Biochemist: The target is a pentatricopeptide repeat-containing protein from Gossypium: MTMAFTPEMAINMWNHMVENHVSTLDESANELLIGLCNLGRLVEVKRFVETMLDKRISIYDSTMEKLKNPFYKKGRSFRDKYDSLSREWKAMKMS

The starting antibody Fv, numbered sequentially along its heavy (H:) and light (L:) chains, is: VH: EVQLVESGGGLVKPGGSLKLSCTASGFTFSSYNMSWVRQTPEKRLEWVAFINKYGDKAYYPDTVKGRFTISRDNAENTLYLQMSSLKSEDTAIYYCAREYDSTFEYWGLGTTLTVSS VL: DIQMTQSPSSLSASLGGRVTITCKASQDTQGALAWYQHKPGKGPRLLIHYASTLQPGIPSRFSGSGSGRDYSFSISNLEPEDVATYYCLQVFSDPSFGAGTKLELK

Computed backbone of the complex, before any changes:
Amino acid sequence: MTMAFTPEMAINMWNHMVENHVSTLDESANELLIGLCNLGRLVEVKRFVETMLDKRISIYDSTMEKLKNPFYKKGRSFRDKYDSLSREWKAMKMS
Amino acid sequence: EVQLVESGGGLVKPGGSLKLSCTASGFTFSSYNMSWVRQTPEKRLEWVAFINKYGDKAYYPDTVKGRFTISRDNAENTLYLQMSSLKSEDTAIYYCAREYDSTFEYWGLGTTLTVSS
Amino acid sequence: DIQMTQSPSSLSASLGGRVTITCKASQDTQGALAWYQHKPGKGPRLLIHYASTLQPGIPSRFSGSGSGRDYSFSISNLEPEDVATYYCLQVFSDPSFGAGTKLELK
């Protein structure tokens, strides 16, 4: 995952690995998000969350919670981005 | 065509107050986060205020926090900047900016504030 | 906060030539860097988004590259309309601009 170095490459690898298991697809995506977040690669986290929401891949409550503090620490841009993504994520859960 | 037109600039004494307006057209105003960015006489650009598209969260750098208030009226397609306790270092051209992905995508022509004793 | 050191502060070049402007960040900005053109009496114009992505309608003679803390912006085949001041902007943290580079033609 980290050796691939772009969200598009990581998504392609993930698609190849999980084509037969929907829950495996969700688990792999959430693990990638947490891994990127732990590496401090917040621009890639932001882009990958956007991709997951666009493709309607489930983001776990625990994953969204783990993203909050790293995003809020980086300043205005990431605080607003977290709030916006969180609103979109909640809207998708209720539909 | 995206248009942003700032107004309300002028000459103000230190300690004074002034409210800037920015009228938006050519796009769905309520779909975009907005910012104010200023250019100092030394030609430096500085971000001074942000408001989200809903109008319910705003952020400021420490240099203006507590003195400036950004607001928006989505029904009137208008962005505001209320400035108080003005200082000489607030002298600048003030730009209204539409944001995309945290970047200032479109800017107005600016309105000039001069704070002078 | 992230400080941007932009160089040079000014430069002069010939029509048809090529110039390069650099910005160095005090911290890794992870590619969250933009380039702007600013002419007197107008608002700044976004040229490049996220280090290297050219905005729609911007000529391909404008380019950007870089990662981490080090970013470059180039204009090839200079035209008279390129006379302007150029700024970098990081948006990884609270936004901050470089000091600008004034471009003039010889």

Structural biologist: All structures and effects here come from comparing computed predictions, not from measurements.

Biochemist: Is F to I at position H:50, with D to N at position L:94, tolerated without loss of affinity?

Structural biologist: No, predicted affinity falls sharply. In the starting design, H:F50 rests against the target's R76 and D80, and L:D94 hydrogen-bonds to the R76 backbone. The mutant cannot be placed reliably, so its contacts are unknown.

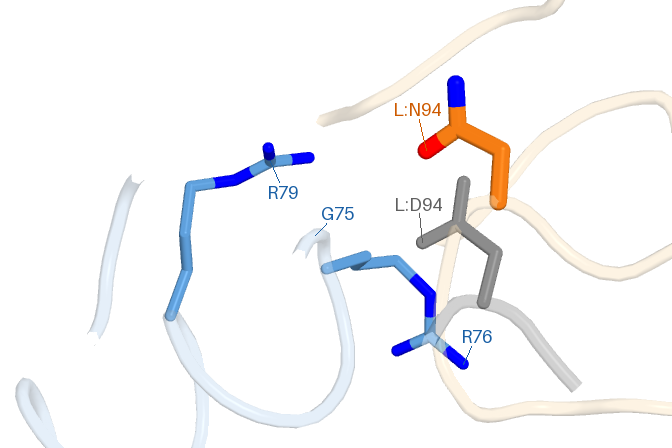
D to N at position L:94 near G75, R76 and R79, with the old side chain gray, the new one orange and target residues blue. In every panel, a dashed line is a polar contact in that particular model; some don't hold up in repeat predictions, and the text doesn't count them.

Biochemist: Tell me plainly whether K to E at position H:57, with Y to F at position L:50, helps or harms binding.

Structural biologist: It harms predicted binding. H:K57 forms a salt bridge with target D83, and L:Y50 hydrogen-bonds to target K46. The new pose is uncertain, but reversing the charge and removing the hydroxyl could cost both interactions.

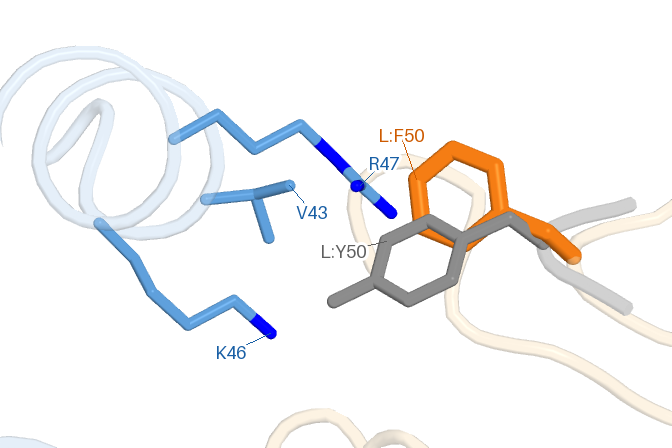
Y to F at position L:50, with target V43, K46 and R47.

Biochemist: What's the verdict on T to I at position L:29 plus S to I at position L:93?

Structural biologist: Unfavourable, with weaker binding expected. L:T29 only grazes target V43, as L:S93 does K74 and S77. With no dependable pose for the isoleucines, these slight contacts don't explain the loss.

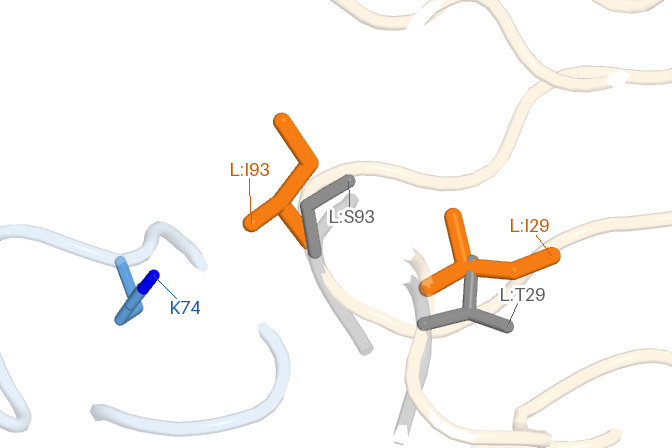
T to I at position L:29 and S to I at position L:93, with target K74.

Biochemist: Is binding lower or higher after V to Y at position L:91 and D to N at position L:94?

Structural biologist: Lower, as modelled. The backbone of L:V91 hydrogen-bonds to target S77, which the tyrosine merely brushes. L:N94 keeps the bond to the target's R76 backbone, so the bulky tyrosine may be responsible, though the lost negative charge could also matter.

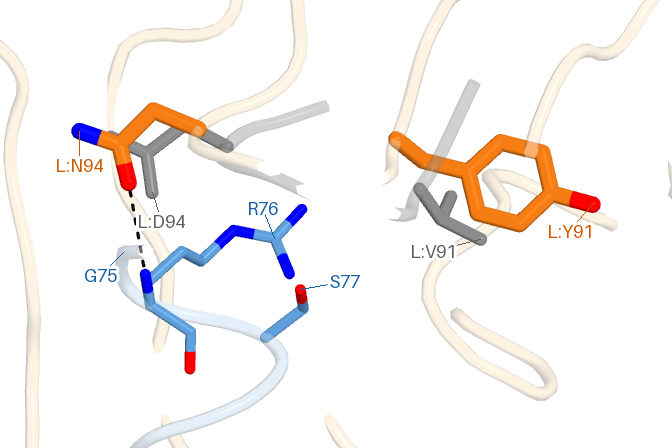
V to Y at position L:91 and D to N at position L:94, with target G75, R76 and S77.

Biochemist: Does affinity survive K to H at position H:57 together with Q to Y at position L:30?

Structural biologist: No, computed affinity drops. L:Q30 hydrogen-bonds to the target backbone at G40, L42 and V43, whereas tyrosine finds no stable contact. Histidine trades the salt bridge to target D83 for a hydrogen bond, and H:D101 loses its bridge to K46. New hydrogen bonds from H:S35 and H:Y59 apparently fail to compensate.

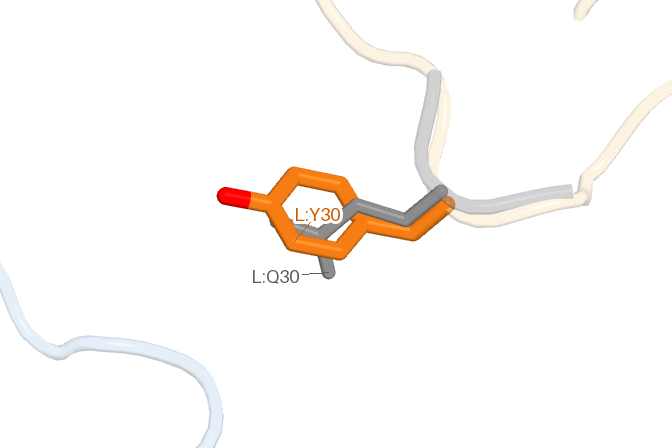
Q to Y at position L:30, with the old binder laid onto the new pose.

Biochemist: Does K to H at position H:57 help or harm alongside F to L at position L:92?

Structural biologist: It harms predicted binding severely. L:F92 lies against target V43, K74 and F78. Leucine may fit that patch poorly while histidine weakens the attraction to D83, but there is no trustworthy pose to confirm either idea.

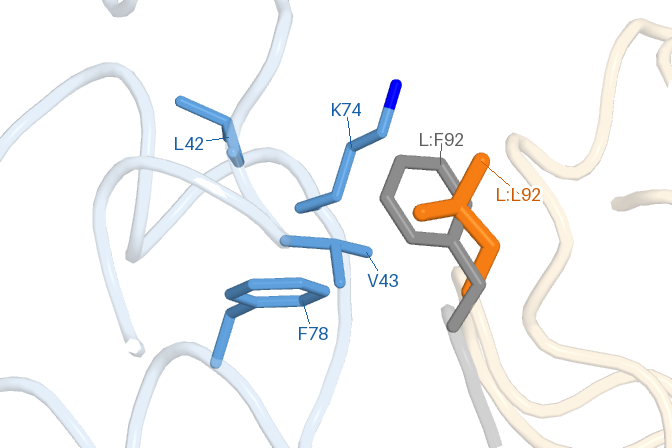
F to L at position L:92, with target L42, V43, K74 and F78.

Biochemist: What's the verdict on S to N at position H:102 with D to Q at position L:94?

Structural biologist: Very unfavourable, with much weaker modelled binding. H:S102 lightly touches target R76 and S77, and L:D94 bonds to the R76 backbone. Larger side chains might crowd this area, although the mutant's placement is unresolved.

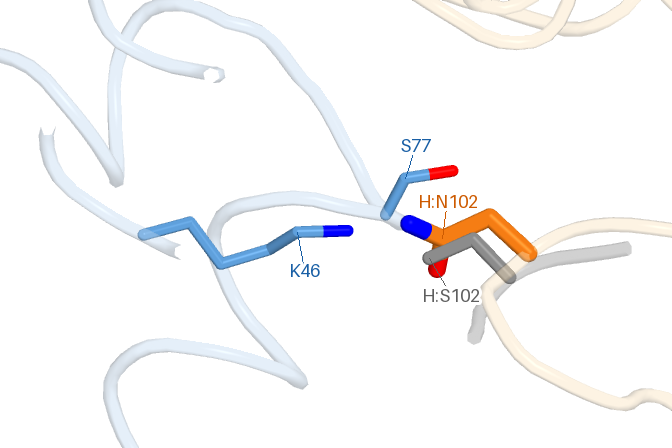
S to N at position H:102, with target K46 and S77.

Biochemist: Is binding lower or higher after N to I at position H:52 and S to G at position H:102?

Structural biologist: Far lower, by prediction. H:N52 skims target D80 and R87, and H:S102 is similarly marginal. Both substitutions remove polar groups near target charges, but no clear pose emerges, and the old contacts don't account for so large a fall.

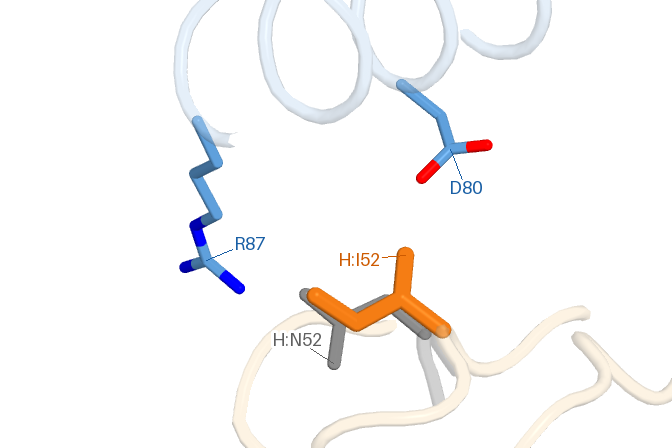
N to I at position H:52, with target D80 and R87.

Biochemist: Are Y to S at position L:50 and P to F at position L:95 tolerated?

Structural biologist: No, a large loss of affinity is predicted, so the starting design remains the running best. L:Y50 covers target V43 and R47 and bonds to K46, while L:P95 sits against R76. The new contacts are uncertain, but serine may be too short and phenylalanine too bulky.

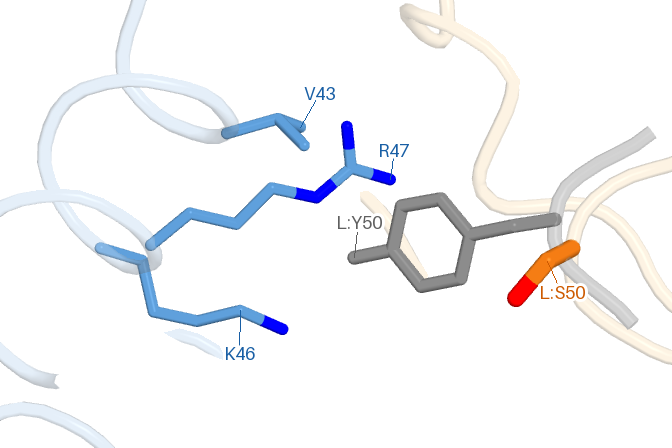
Y to S at position L:50, with target V43, K46 and R47.

Biochemist: Tell me plainly whether Y to E at position H:59, with F to M at position L:92, helps or harms.

Structural biologist: It helps predicted binding, and this mutant becomes the running best. H:Y59 leans on target R76 and R79; glutamate keeps the R76 contact and forms a salt bridge with R79, which L:D94 now also bridges. Flexible methionine retains phenylalanine's contacts with target K74 and F78 but loses V43. Better charge pairing is a plausible cause, though neither substitution is tested alone.

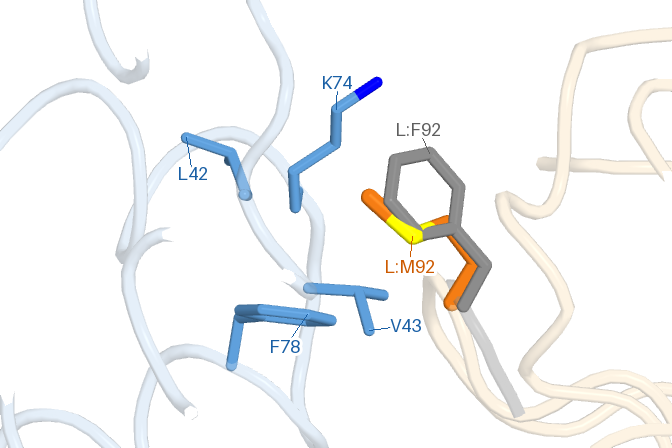
F to M at position L:92, with target L42, V43, K74 and F78.

Biochemist: What's the verdict on S to R at position H:35 plus Y to W at position H:54?

Structural biologist: Favourable: computed binding improves, and both join the running best. H:S35 grazes target R76, while arginine has no lasting partner. The larger ring at H:54 extends contact from target R87 to S84 and E88.

The pose also shifts. Salt bridges form from H:K53, H:K57 and H:E59 to target E88, D80 and R76, respectively, while H:N33 releases D80, and H:W47 and H:F50 leave R76. The gain can't be assigned to either substitution.

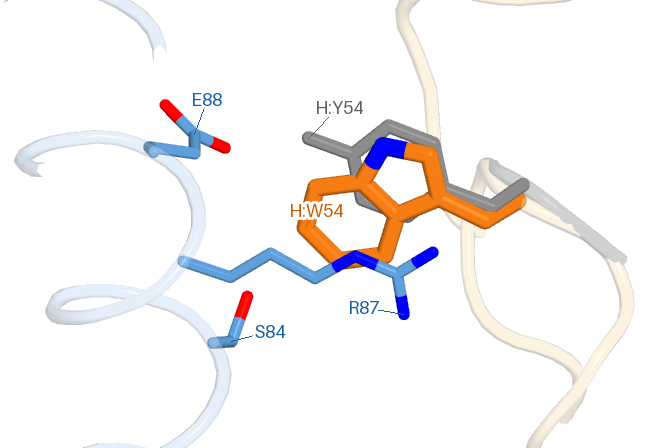
Y to W at position H:54, with target S84, R87 and E88 and the old binder laid onto the new pose.

Biochemist: Is binding lower or higher after E to T at position H:59 and S to R at position L:93?

Structural biologist: Neither; it is predicted to be essentially the same, so the running best stands. Threonine gives up the salt bridge to target R76 but removes a negative charge near D80. At L:93, a faint touch on target S77 gives way to contact with F78 and a bond to the K74 backbone, though near that lysine's positive charge. Gains and losses may cancel.

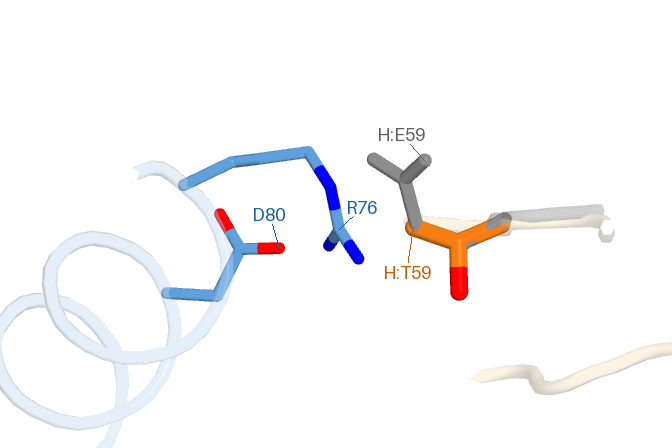
E to T at position H:59, with target R76 and D80.

Biochemist: Is S to N at position L:93, with D to W at position L:94, tolerated without loss of affinity?

Structural biologist: No, expected affinity falls steeply. Asparagine turns a light contact with target S77 into a hydrogen bond, but tryptophan forfeits the salt bridge L:D94 makes with R76 in this pose and scarcely reaches S77. H:E59 also loses its packing against R76, and H:W54 against S84. The looser hold on R76 probably outweighs the new bond.

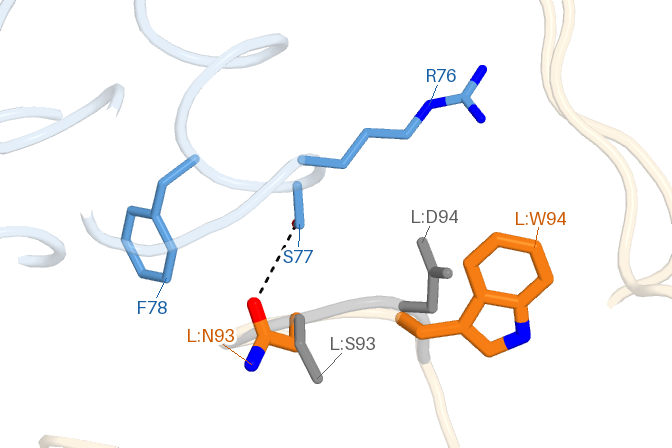
S to N at position L:93 and D to W at position L:94, with target R76, S77 and F78.

Biochemist: Do N to K at position H:52 and D to F at position H:56 help or harm?

Structural biologist: They greatly harm modelled binding. H:D56 forms a salt bridge with target R87, which H:N52 just reaches. Removing the acid and adding a positive charge nearby could repel that arginine, though the mutant has no reliable pose.

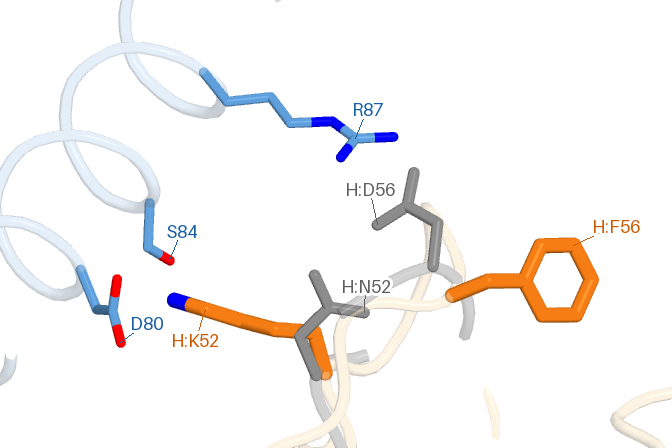
N to K at position H:52 and D to F at position H:56, laid onto the earlier pose, with target D80, S84 and R87.

Biochemist: What's the verdict on R to S at position H:35 with P to N at position L:95?

Structural biologist: Favourable: predicted binding improves, making this the running best. Neither old residue holds a steady contact, whereas L:N95 hydrogen-bonds to target R76 and the restored H:S35 brushes it. The pose shifts again, returning H:W47 and H:F50 to R76 and H:N33 to D80, while H:W54 leaves S84 and E88 and H:K53 loses its salt bridge. Enclosing R76 more fully may explain the gain, but the two substitutions can't be separated.

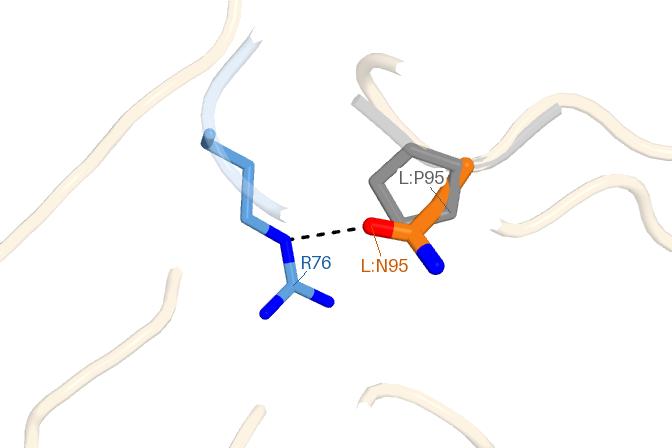
P to N at position L:95, with target R76 and the old binder laid onto the new pose.

Biochemist: Which design is best overall?

Structural biologist: That last mutant, which has a confidently modelled interface and is predicted to bind far better than the start. It carries Y to W at position H:54, Y to E at position H:59, F to M at position L:92 and P to N at position L:95.

Its sequence is: VH: EVQLVESGGGLVKPGGSLKLSCTASGFTFSSYNMSWVRQTPEKRLEWVAFINKWGDKAEYPDTVKGRFTISRDNAENTLYLQMSSLKSEDTAIYYCAREYDSTFEYWGLGTTLTVSS VL: DIQMTQSPSSLSASLGGRVTITCKASQDTQGALAWYQHKPGKGPRLLIHYASTLQPGIPSRFSGSGSGRDYSFSISNLEPEDVATYYCLQVMSDNSFGAGTKLELK

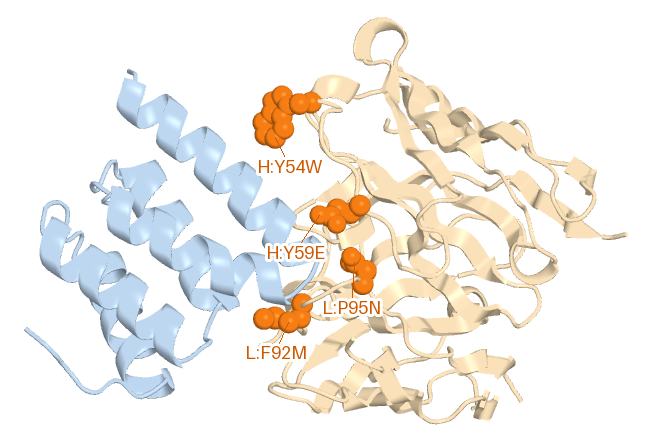
The final complex, with the target pale blue, the binder pale orange and side chains that differ from the start as orange spheres.

Biochemist: What does this target want from a binder?

Structural biologist: The predictions favour surrounding target R76 with aromatics at H:47 and H:50, an acid at H:99, aspartate at L:94 and a hydrogen-bonding amide at L:95. They also favour complementary charges: H:D56 for target R87, H:K57 for D83, H:D101 for K46 and K81, and H:E59 for R79, although a mutant with threonine there holds level in the shifted pose. L:Q30 bonds to the target backbone around G40, L:Y50 covers V43, L:M92 lies against K74 and F78, and H:W54 offers R87 a broad ring. Beside target S77, compact L:V91 and H:S102 are preferred.

The predictions argue against removing the charges at H:56, H:57 or L:94, putting aromatics at L:30, L:91, L:94 or L:95, and replacing H:N52 or L:Y50. Because the substitutions all come in pairs, each single-position preference remains an inference.